Student: The target is a bacterial DUF3795 domain-containing protein, with the sequence MSTRMNQNEIIAPCGMNCQLCYGYVRKKNRCNGCLRMNNANEPDVWRKCSIVHCEDRAKTASGFCYECTRYPCRRLKDLDKRYTTKYGMSMLDNLLFIKEKGLEEFVRAEQEKWKCRNCGAGLSVHRDFCLQCGNKYR

The starting design is a 76-residue minibinder: QNLFHHLSPQEAQALKMQLQEMIMDLSFADDMLWMRENYLIDKGGGDSEEEIRRIRSIRSDIEITKSELRELRSQA

Backbone model:
């Protein structure tokens, strides 16, 4: 618990699932999660994430971007396009799921969706293979 | 030609895995730098221009390095 996020803290305001993030799951220099970026040991680029620190987002009741009056803003659309194109994962689709079905159901669905078919380990979207067993999944 | 022909299969596999890890770390760093660059471009202002130039230089170096690491990995 002290070094790993619980279920309701694992999803970033932009819709990124930290369990899929290479920076969160790798062996070295691990990120503590987007909602835990106030640790002095975090790299400066993570502590300066403009979406996590967005004042308009912080004014929302949920803290998620889908409640922002500017939603979907240019920053979020650019991030979504990059992740959709490079990694086959959409921030906007995730935020829509969370809005419609809730966070708990989203986390449950994500754990099943991104499970390695060969070894059962959680996958990372940043690679097309399972980091645990090497099986190519996309 | 193949720079690693002298390695045992076990040594070659270990090198291949290390190169893959380096490429993954660089790709993640590039994603983070892209996010900062994108924010600074959108925010604007003269005091962002030097940071944007520095980020672009680093991202270019990352791409060159990744290309070199991929070539080495293909030889292992």
């Amino acid at each position: 618990m002290s070094t790993r996020m619980n279920q309701n803290e694992i999803i970033a305001p932009c819709g990124m699932n930290c369990q899929l993030c290479y920076g969160y799951v790798r062996k070295k220099n691990r990120c503590n999660g987007c909602l835990r970026m106030n640790n002095a040991n975090e790299p400066d680029v993570w502590r300066k994430c403009s979406i996590v620190h967005c004042e308009d987002r912080a004014k929302t009741a949920s803290g998620f971007c889908y409640e922002c009056t500017r939603y979907p803003c240019r920053r979020l659309k650019d991030l979504d396009k990059r992740y959709t194109t490079k990694y086959g994962m959409s921030m906007l689709d995730n935020l829509l799921f969370i809005k419609e079905k809730g966070l708990e159901e989203f986390v449950r669905a994500e754990q099943e969706k991104w499970k390695c078919r060969n070894c059962g380990a959680g996958l990372s979207v940043h690679r097309d293979f399972c980091l645990q067993c090497g099986n190519k999944y996309r | 030609q193949n720079l690693f022909h002298h390695l045992s299969p076990q040594e070659a596999q270990a090198l291949k895995m290390q190169l893959q890890e380096m490429i993954m770390d660089l790709s993640f760093a590039d994603d983070m730098l892209w996010m900062r660059e994108n924010y600074l471009i959108d925010k604007g202002g003269g005091d962002s221009e030097e940071e944007i130039r520095r980020i672009r230089s680093i991202r270019s170096d990352i791409e060159i390095t990744k290309s070199e690491l991929r070539e080495l990995r293909s030889q292992a």

Where do they meet?

Tutor: The binder's first helix lies across the target. One part of the site includes target C21, Y22, G23, R26 and a loop carrying H126, R127, D128 and F129. Another is a helical surface with D78, L79, R82, Y83, K86 and Y87, and the target's R47, K48 and S50 lie in a further loop. All structures and binding effects here are computed, with none measured. Each trial mutates the incumbent, the best binder so far, and is compared with it.

Student: What happens in the first trial, D31→W with Y39→F?

Tutor: Binder D31 forms salt bridges with target R82 and K86 and hydrogen-bonds to Y87, while binder Y39 rests against target S50. The pair is predicted to bind far worse, and no reliable complex emerges. Putting a bulky, neutral ring where a carboxylate meets positive charges is the likelier cause.

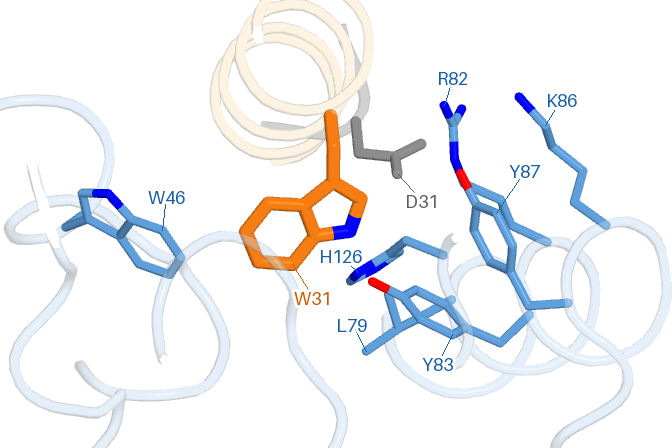
D31→W near target R82, K86 and Y87, with the old side chain in gray, the new one in orange and target residues in blue. Here and below, any dashes link polar atoms that lie close in one sampled model; the text follows the consensus of the predictions, so the two can differ.

Student: And Y39→F with D25→E?

Tutor: Binder D25 hydrogen-bonds to target Y22, packs against it and pairs with R26; binder Y39 touches S50. The calculation sees little difference. E25 and F39 keep those contacts, which suggests that Y39's hydroxyl is dispensable and that D31→W did the earlier damage.

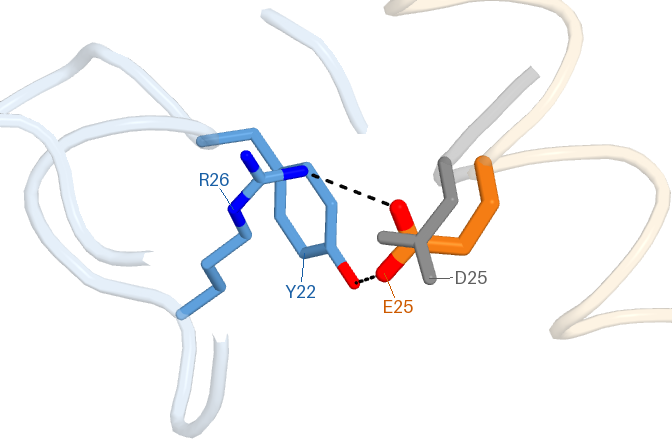
D25→E beside target Y22 and R26.

Student: What about D31→H and R36→W?

Tutor: Binder D31 holds its salt bridges to target R82 and K86, whereas binder R36 only grazes K48. This trial is strongly disfavored by the calculation. H31 hydrogen-bonds to target R82 and Y83, and W36 lies against W46, R47 and K48, but the binder shifts and its D25 loses Y22 and R26. The new contacts probably cannot repay the lost charge pairs.

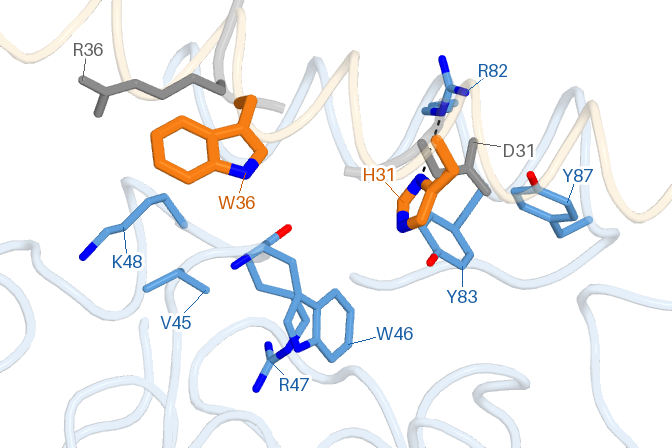
D31→H and R36→W with target W46, R47, K48, R82 and Y83.

Student: How do F28→W and D42→E fare?

Tutor: Binder F28 nestles among target C21, Y22, G23, W46 and H126, and binder D42 brushes R74 and R75. Predicted binding is worse. Yet W28 also reaches target R26 and C31, and E42 gains a salt bridge to R75. The contacts don't explain the loss, though tryptophan may be too large here.

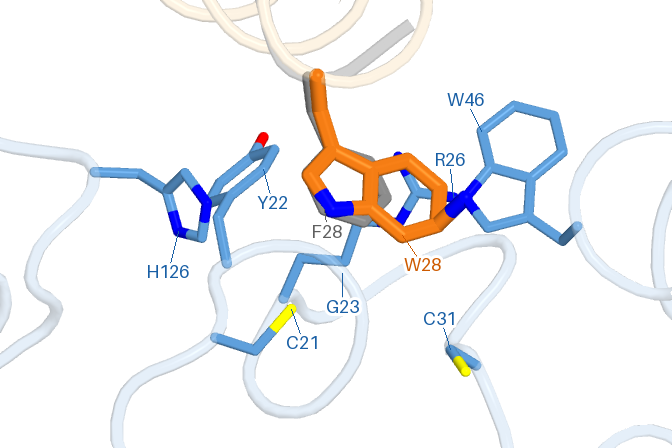
F28→W among target C21, Y22, G23, R26, C31, W46 and H126.

Student: Suppose we take D25→A and D31→E?

Tutor: Binder D25 pairs with target R26, and binder D31 with R82 and K86. The result is predicted to bind much worse, with no dependable placement. Alanine removes one charge, while glutamate keeps the other but carries it farther out. Either change could be responsible.

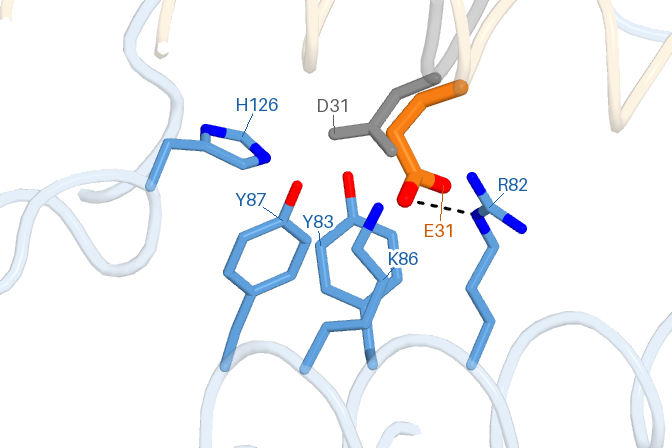
D31→E near target R82, Y83, K86 and Y87.

Student: What do Q20→E and F28→R do?

Tutor: Binder Q20 leans on target F129, and binder F28 fills the hollow by Y22 and H126. The calculation heavily disfavors them and cannot settle on a pose. Arginine plausibly suits that hollow poorly, bringing positive charge near target R26 in place of a ring, but E20 may contribute.

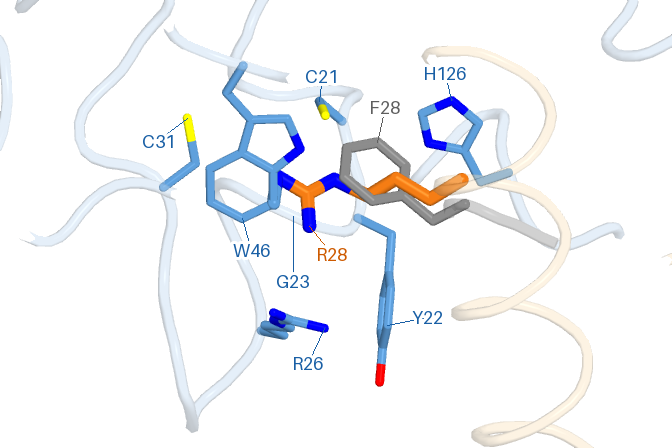
F28→R among target Y22, G23, R26, W46 and H126.

Student: Next, D25→W with Y39→L?

Tutor: Binder D25 engages target Y22 and R26, and binder Y39 meets S50. This design is predicted to bind far worse, and its position is uncertain. Tryptophan cannot form the salt bridge, a reasonable suspect, although the ring at 39 disappears too.

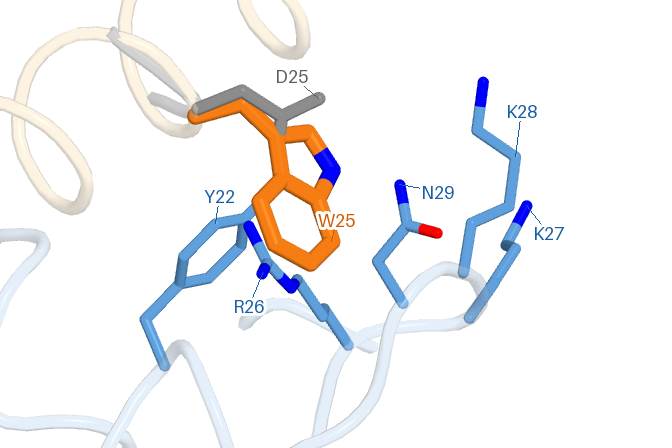
D25→W, overlaid on the incumbent's pose, near target Y22 and R26.

Student: And D25→H with D31→N?

Tutor: These binder aspartates supply the charge pairs with target R26, R82 and K86. The calculation disfavors the trial by a wide margin, giving no trustworthy complex. Asparagine nearly matches aspartate in shape, and both replacements can hydrogen-bond, so lost negative charge is the likely problem.

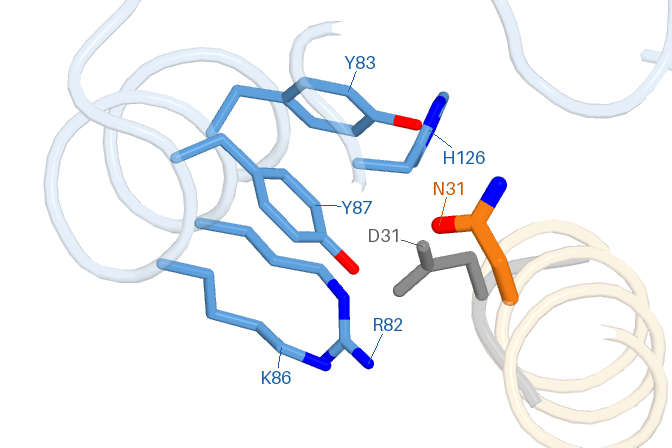
D31→N, overlaid on the incumbent's pose, near target R82, K86 and Y87.

Student: What comes of S27→N and F28→Y?

Tutor: Binder S27 has no lasting contact, and binder F28 sits against target C21, Y22, G23, W46 and H126. The pair is favored by the calculation and becomes the incumbent. Y28 still packs against target Y22, G23 and H126 and hydrogen-bonds to the backbone of G23. N27 touches target K86 and hydrogen-bonds to it through its own backbone. The binder also shifts, bringing its Q20 to target D128 and its D25 to R127. Adding polar partners while keeping a ring may help, but neither mutation can take the credit alone.

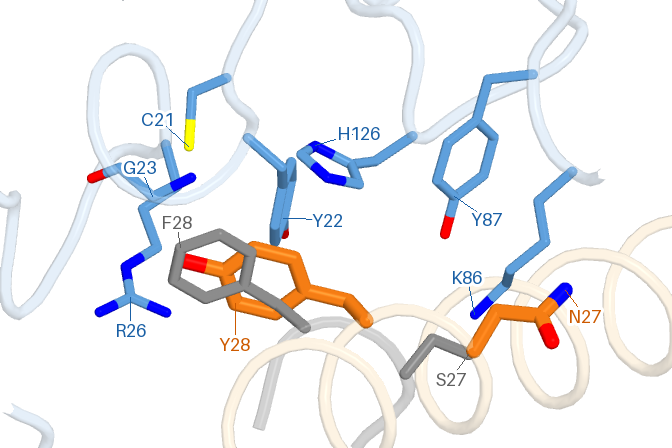
F28→Y and S27→N with target Y22, G23, K86 and H126.

Student: From there, what about Q20→N and M24→A?

Tutor: Binder Q20 now hydrogen-bonds to target D128, and binder M24 lies against R127. This design is predicted to bind better, so it takes over as incumbent. N20 rests on target F129, and A24 fits against Y22, H126 and R127. Binder E21 gains a salt bridge to R127 and contact with L131, while binder N27 leaves K86. Shorter side chains perhaps let the helix settle closer to the target's loop, though their separate effects are unknown.

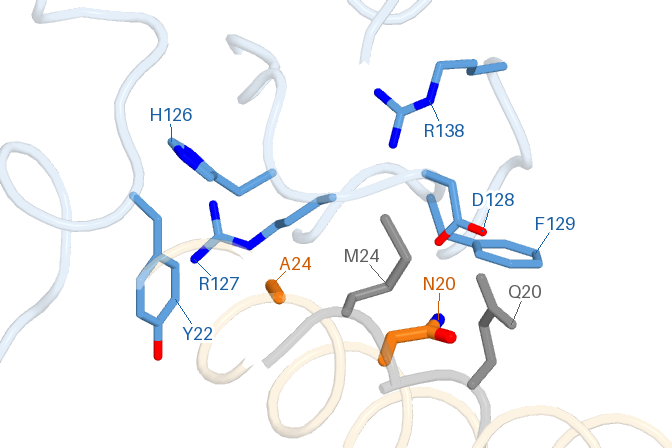
M24→A and Q20→N with target Y22, H126, R127, D128 and F129.

Student: How does D25→E do alongside M35→D?

Tutor: Binder D25 touches target Y22 and pairs with R26, while binder M35 only skims K48, L79 and Y83. Predicted binding is about the same, and the incumbent stays. E25 adds a hydrogen bond to target Y22, and D35 forms a salt bridge with R47. Such bonds may gain little when the same groups could interact with water instead.

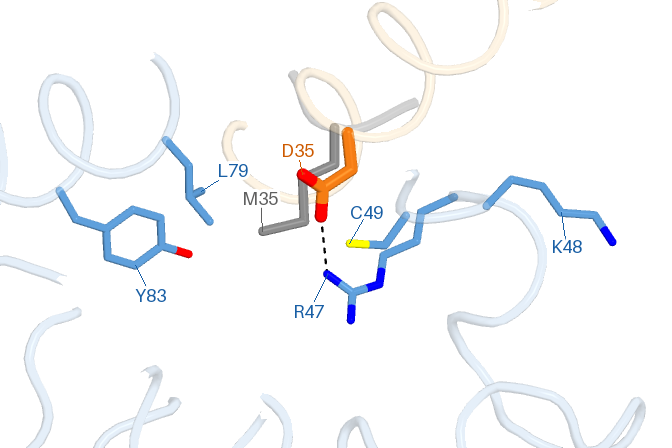
M35→D near target R47, K48, L79 and Y83.

Student: And M35→D with M17→H?

Tutor: Binder M17 packs against target L131 and G134, and binder M35 is only lightly engaged. This combination is disfavored by the calculation. H17 touches target F129 instead, binder R73 loses its packing there, and D35 makes no salt bridge this time. Since D35 was tolerated in the previous pairing, losing methionine's nonpolar contact at 17 is the likelier cost.

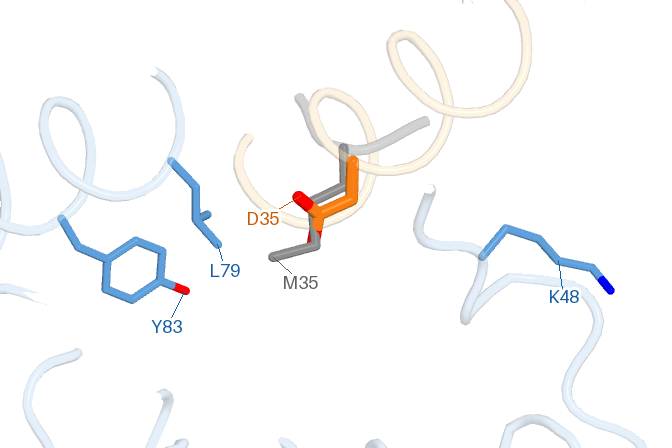
M35→D near target K48, L79 and Y83.

Student: What about D25→E with S67→A?

Tutor: Binder D25 meets target Y22 and R26; S67, on the binder's second helix, has no consistent partner. The prediction is essentially unchanged. E25 keeps the salt bridge and hydrogen-bonds to Y22, while A67 stays out of the interface.

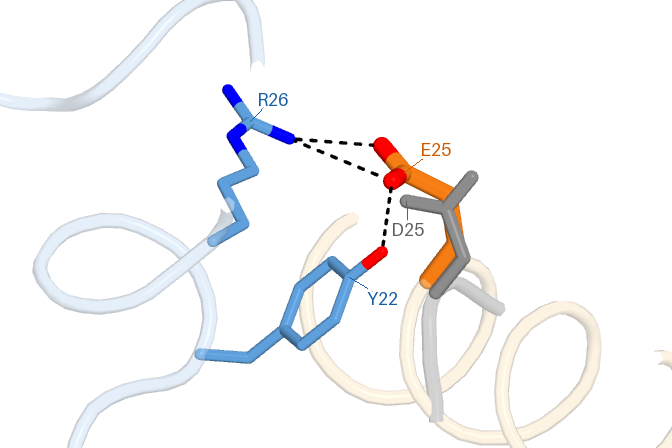
D25→E with target Y22 and R26.

Student: And D25→E with N38→Q?

Tutor: Binder D25 has those same partners, and binder N38, which touched target D78 in the starting design, has no stable contact in the incumbent. The calculation has no clear preference. Q38 finds no partner, and E25 behaves as before. Either acid seems able to serve target R26.

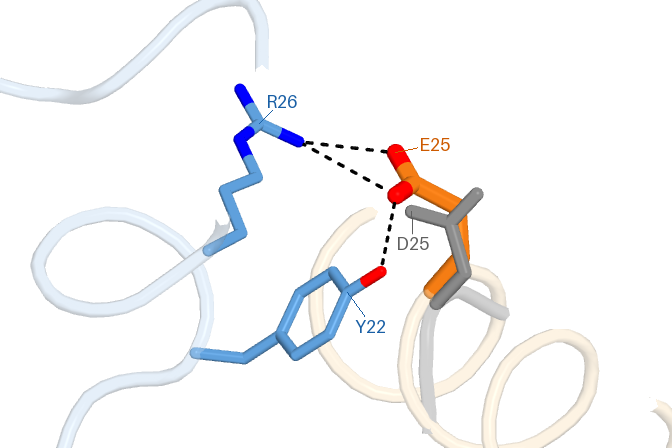
D25→E next to target Y22 and R26.

Student: How about D30→W and D31→Y?

Tutor: Both binder aspartates pair with target R82 and K86, and D31 now also hydrogen-bonds to Y83, Y87 and H126. The mutations are predicted to bind far worse, leaving no credible pose. Large rings would remove the charge pairing and could crowd this polar network.

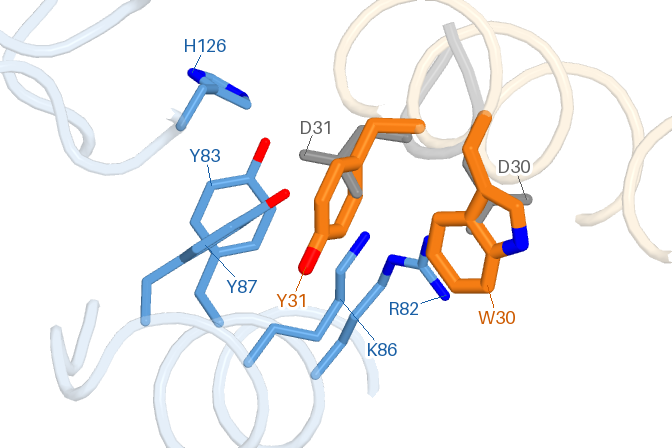
D31→Y and D30→W, overlaid on the incumbent's pose, near target R82, Y83, K86 and Y87.

Student: What if the pair is D30→Y and D31→N?

Tutor: The old side chains are the same acids facing target R82 and K86. The calculation strongly disfavors this version too, and finds no firm arrangement. Position 31 keeps its size here, so bulk there cannot be the whole explanation; neutralizing the pair probably matters.

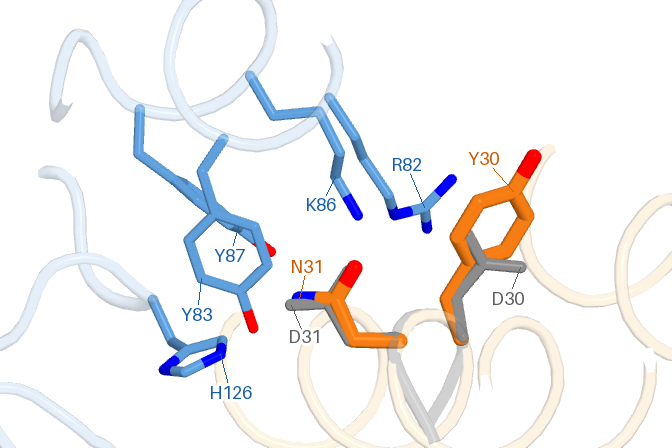
D31→N and D30→Y, overlaid on the incumbent's pose, near target R82, K86 and Y87.

Student: And Y28→Q with D31→M?

Tutor: Binder Y28 packs against target C21, Y22, G23 and H126, while binder D31 sits in its network around R82 and K86. Predicted binding falls sharply, with no convincing complex. The ring and the charge vanish together, and either loss might be enough.

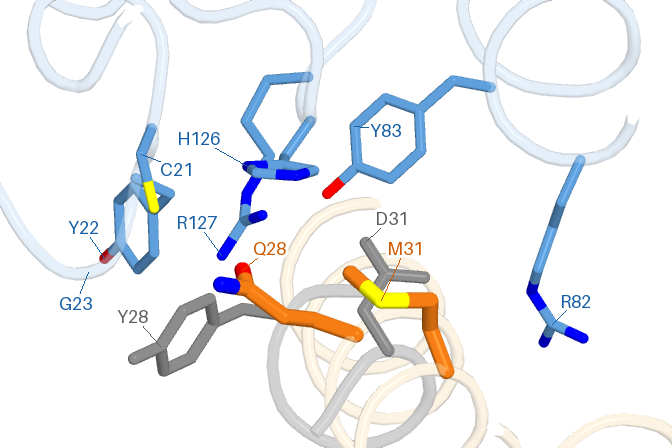
Y28→Q and D31→M with target C21, Y22, G23, R82, Y83 and H126.

Student: What do N20→R and M35→A give?

Tutor: Binder N20 rests on target F129, and binder M35 grazes K48, L79 and Y83. They are predicted to bind worse. R20 still touches F129 and A35 meets target R47, but binder E21 loses R127 and L131, and binder A24 loses Y22. A long, positive side chain near target R127 may disturb the fit, though A35 could share the blame.

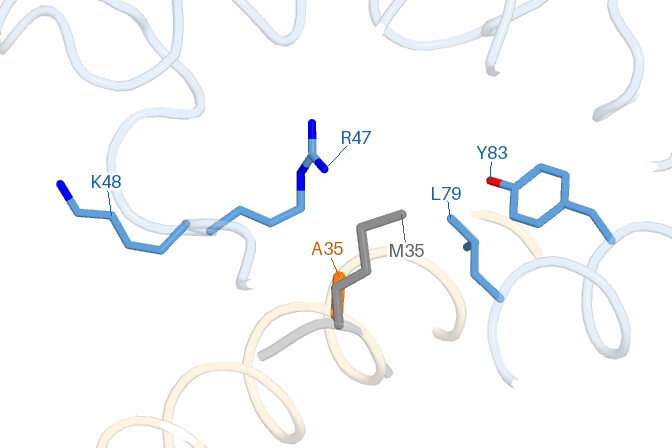
M35→A near target R47, K48, L79 and Y83.

Student: And N20→V with W34→Y?

Tutor: Binder N20 contacts target F129, and binder W34 spreads over D78, L79 and R82. The calculation rates this about level with the incumbent. V20 touches target R127 and F129, while Y34 retains only R82. Both replacements may be tolerable, or a gain at one may offset a loss at the other.

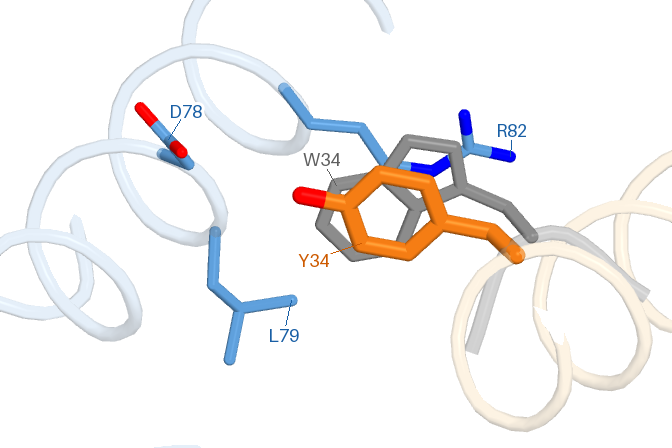
W34→Y near target D78, L79 and R82.

Student: Which design comes out best overall?

Tutor: The one carrying Q20→N, M24→A, S27→N and F28→Y: QNLFHHLSPQEAQALKMQLNEMIADLNYADDMLWMRENYLIDKGGGDSEEEIRRIRSIRSDIEITKSELRELRSQA

It is predicted to bind far better than the starting design, and its modelled interface is confident.

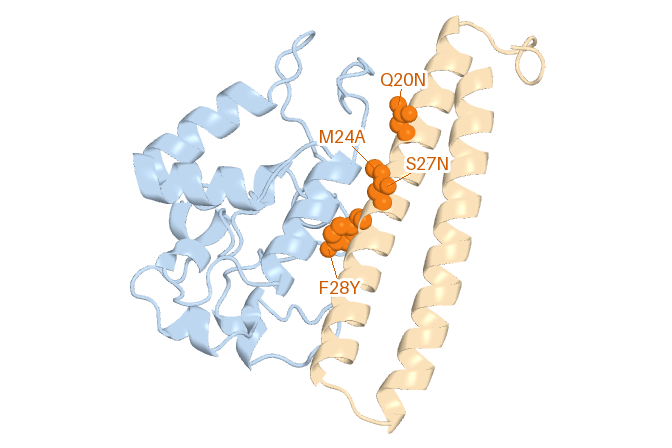
The whole final complex, with the target pale blue, the binder pale orange and side chains that differ from the start as orange spheres.

Student: So what does this target want from a binder?

Tutor: The predictions favor acids facing its positive residues. Keep binder D31, with D30 beside it, against target R82 and K86. Every trial replacing D31 is strongly disfavored, even with glutamate, suggesting that both charge and reach matter, although a second mutation always comes along. At binder position 25, either aspartate or glutamate suits target R26.

They also favor a medium-sized aromatic ring at binder position 28, against target Y22, G23 and H126. The best design has tyrosine there, next to N27, which ends up touching target Y87 and hydrogen-bonding to the backbone of H126. Compact residues at binder positions 20 and 24 suit the loop around target R127 and F129, with binder E21 pairing with R127 and M17 covering L131. Binder W34 packs across the target's helix, though tyrosine appears tolerable.

The predictions argue against neutralizing those key acids, putting tryptophan, arginine or glutamine at 28, and probably histidine at 17 or arginine at 20. Conservative changes at binder positions 38, 39 and 67 seem to offer little, and extra contacts alone do not ensure better predicted binding.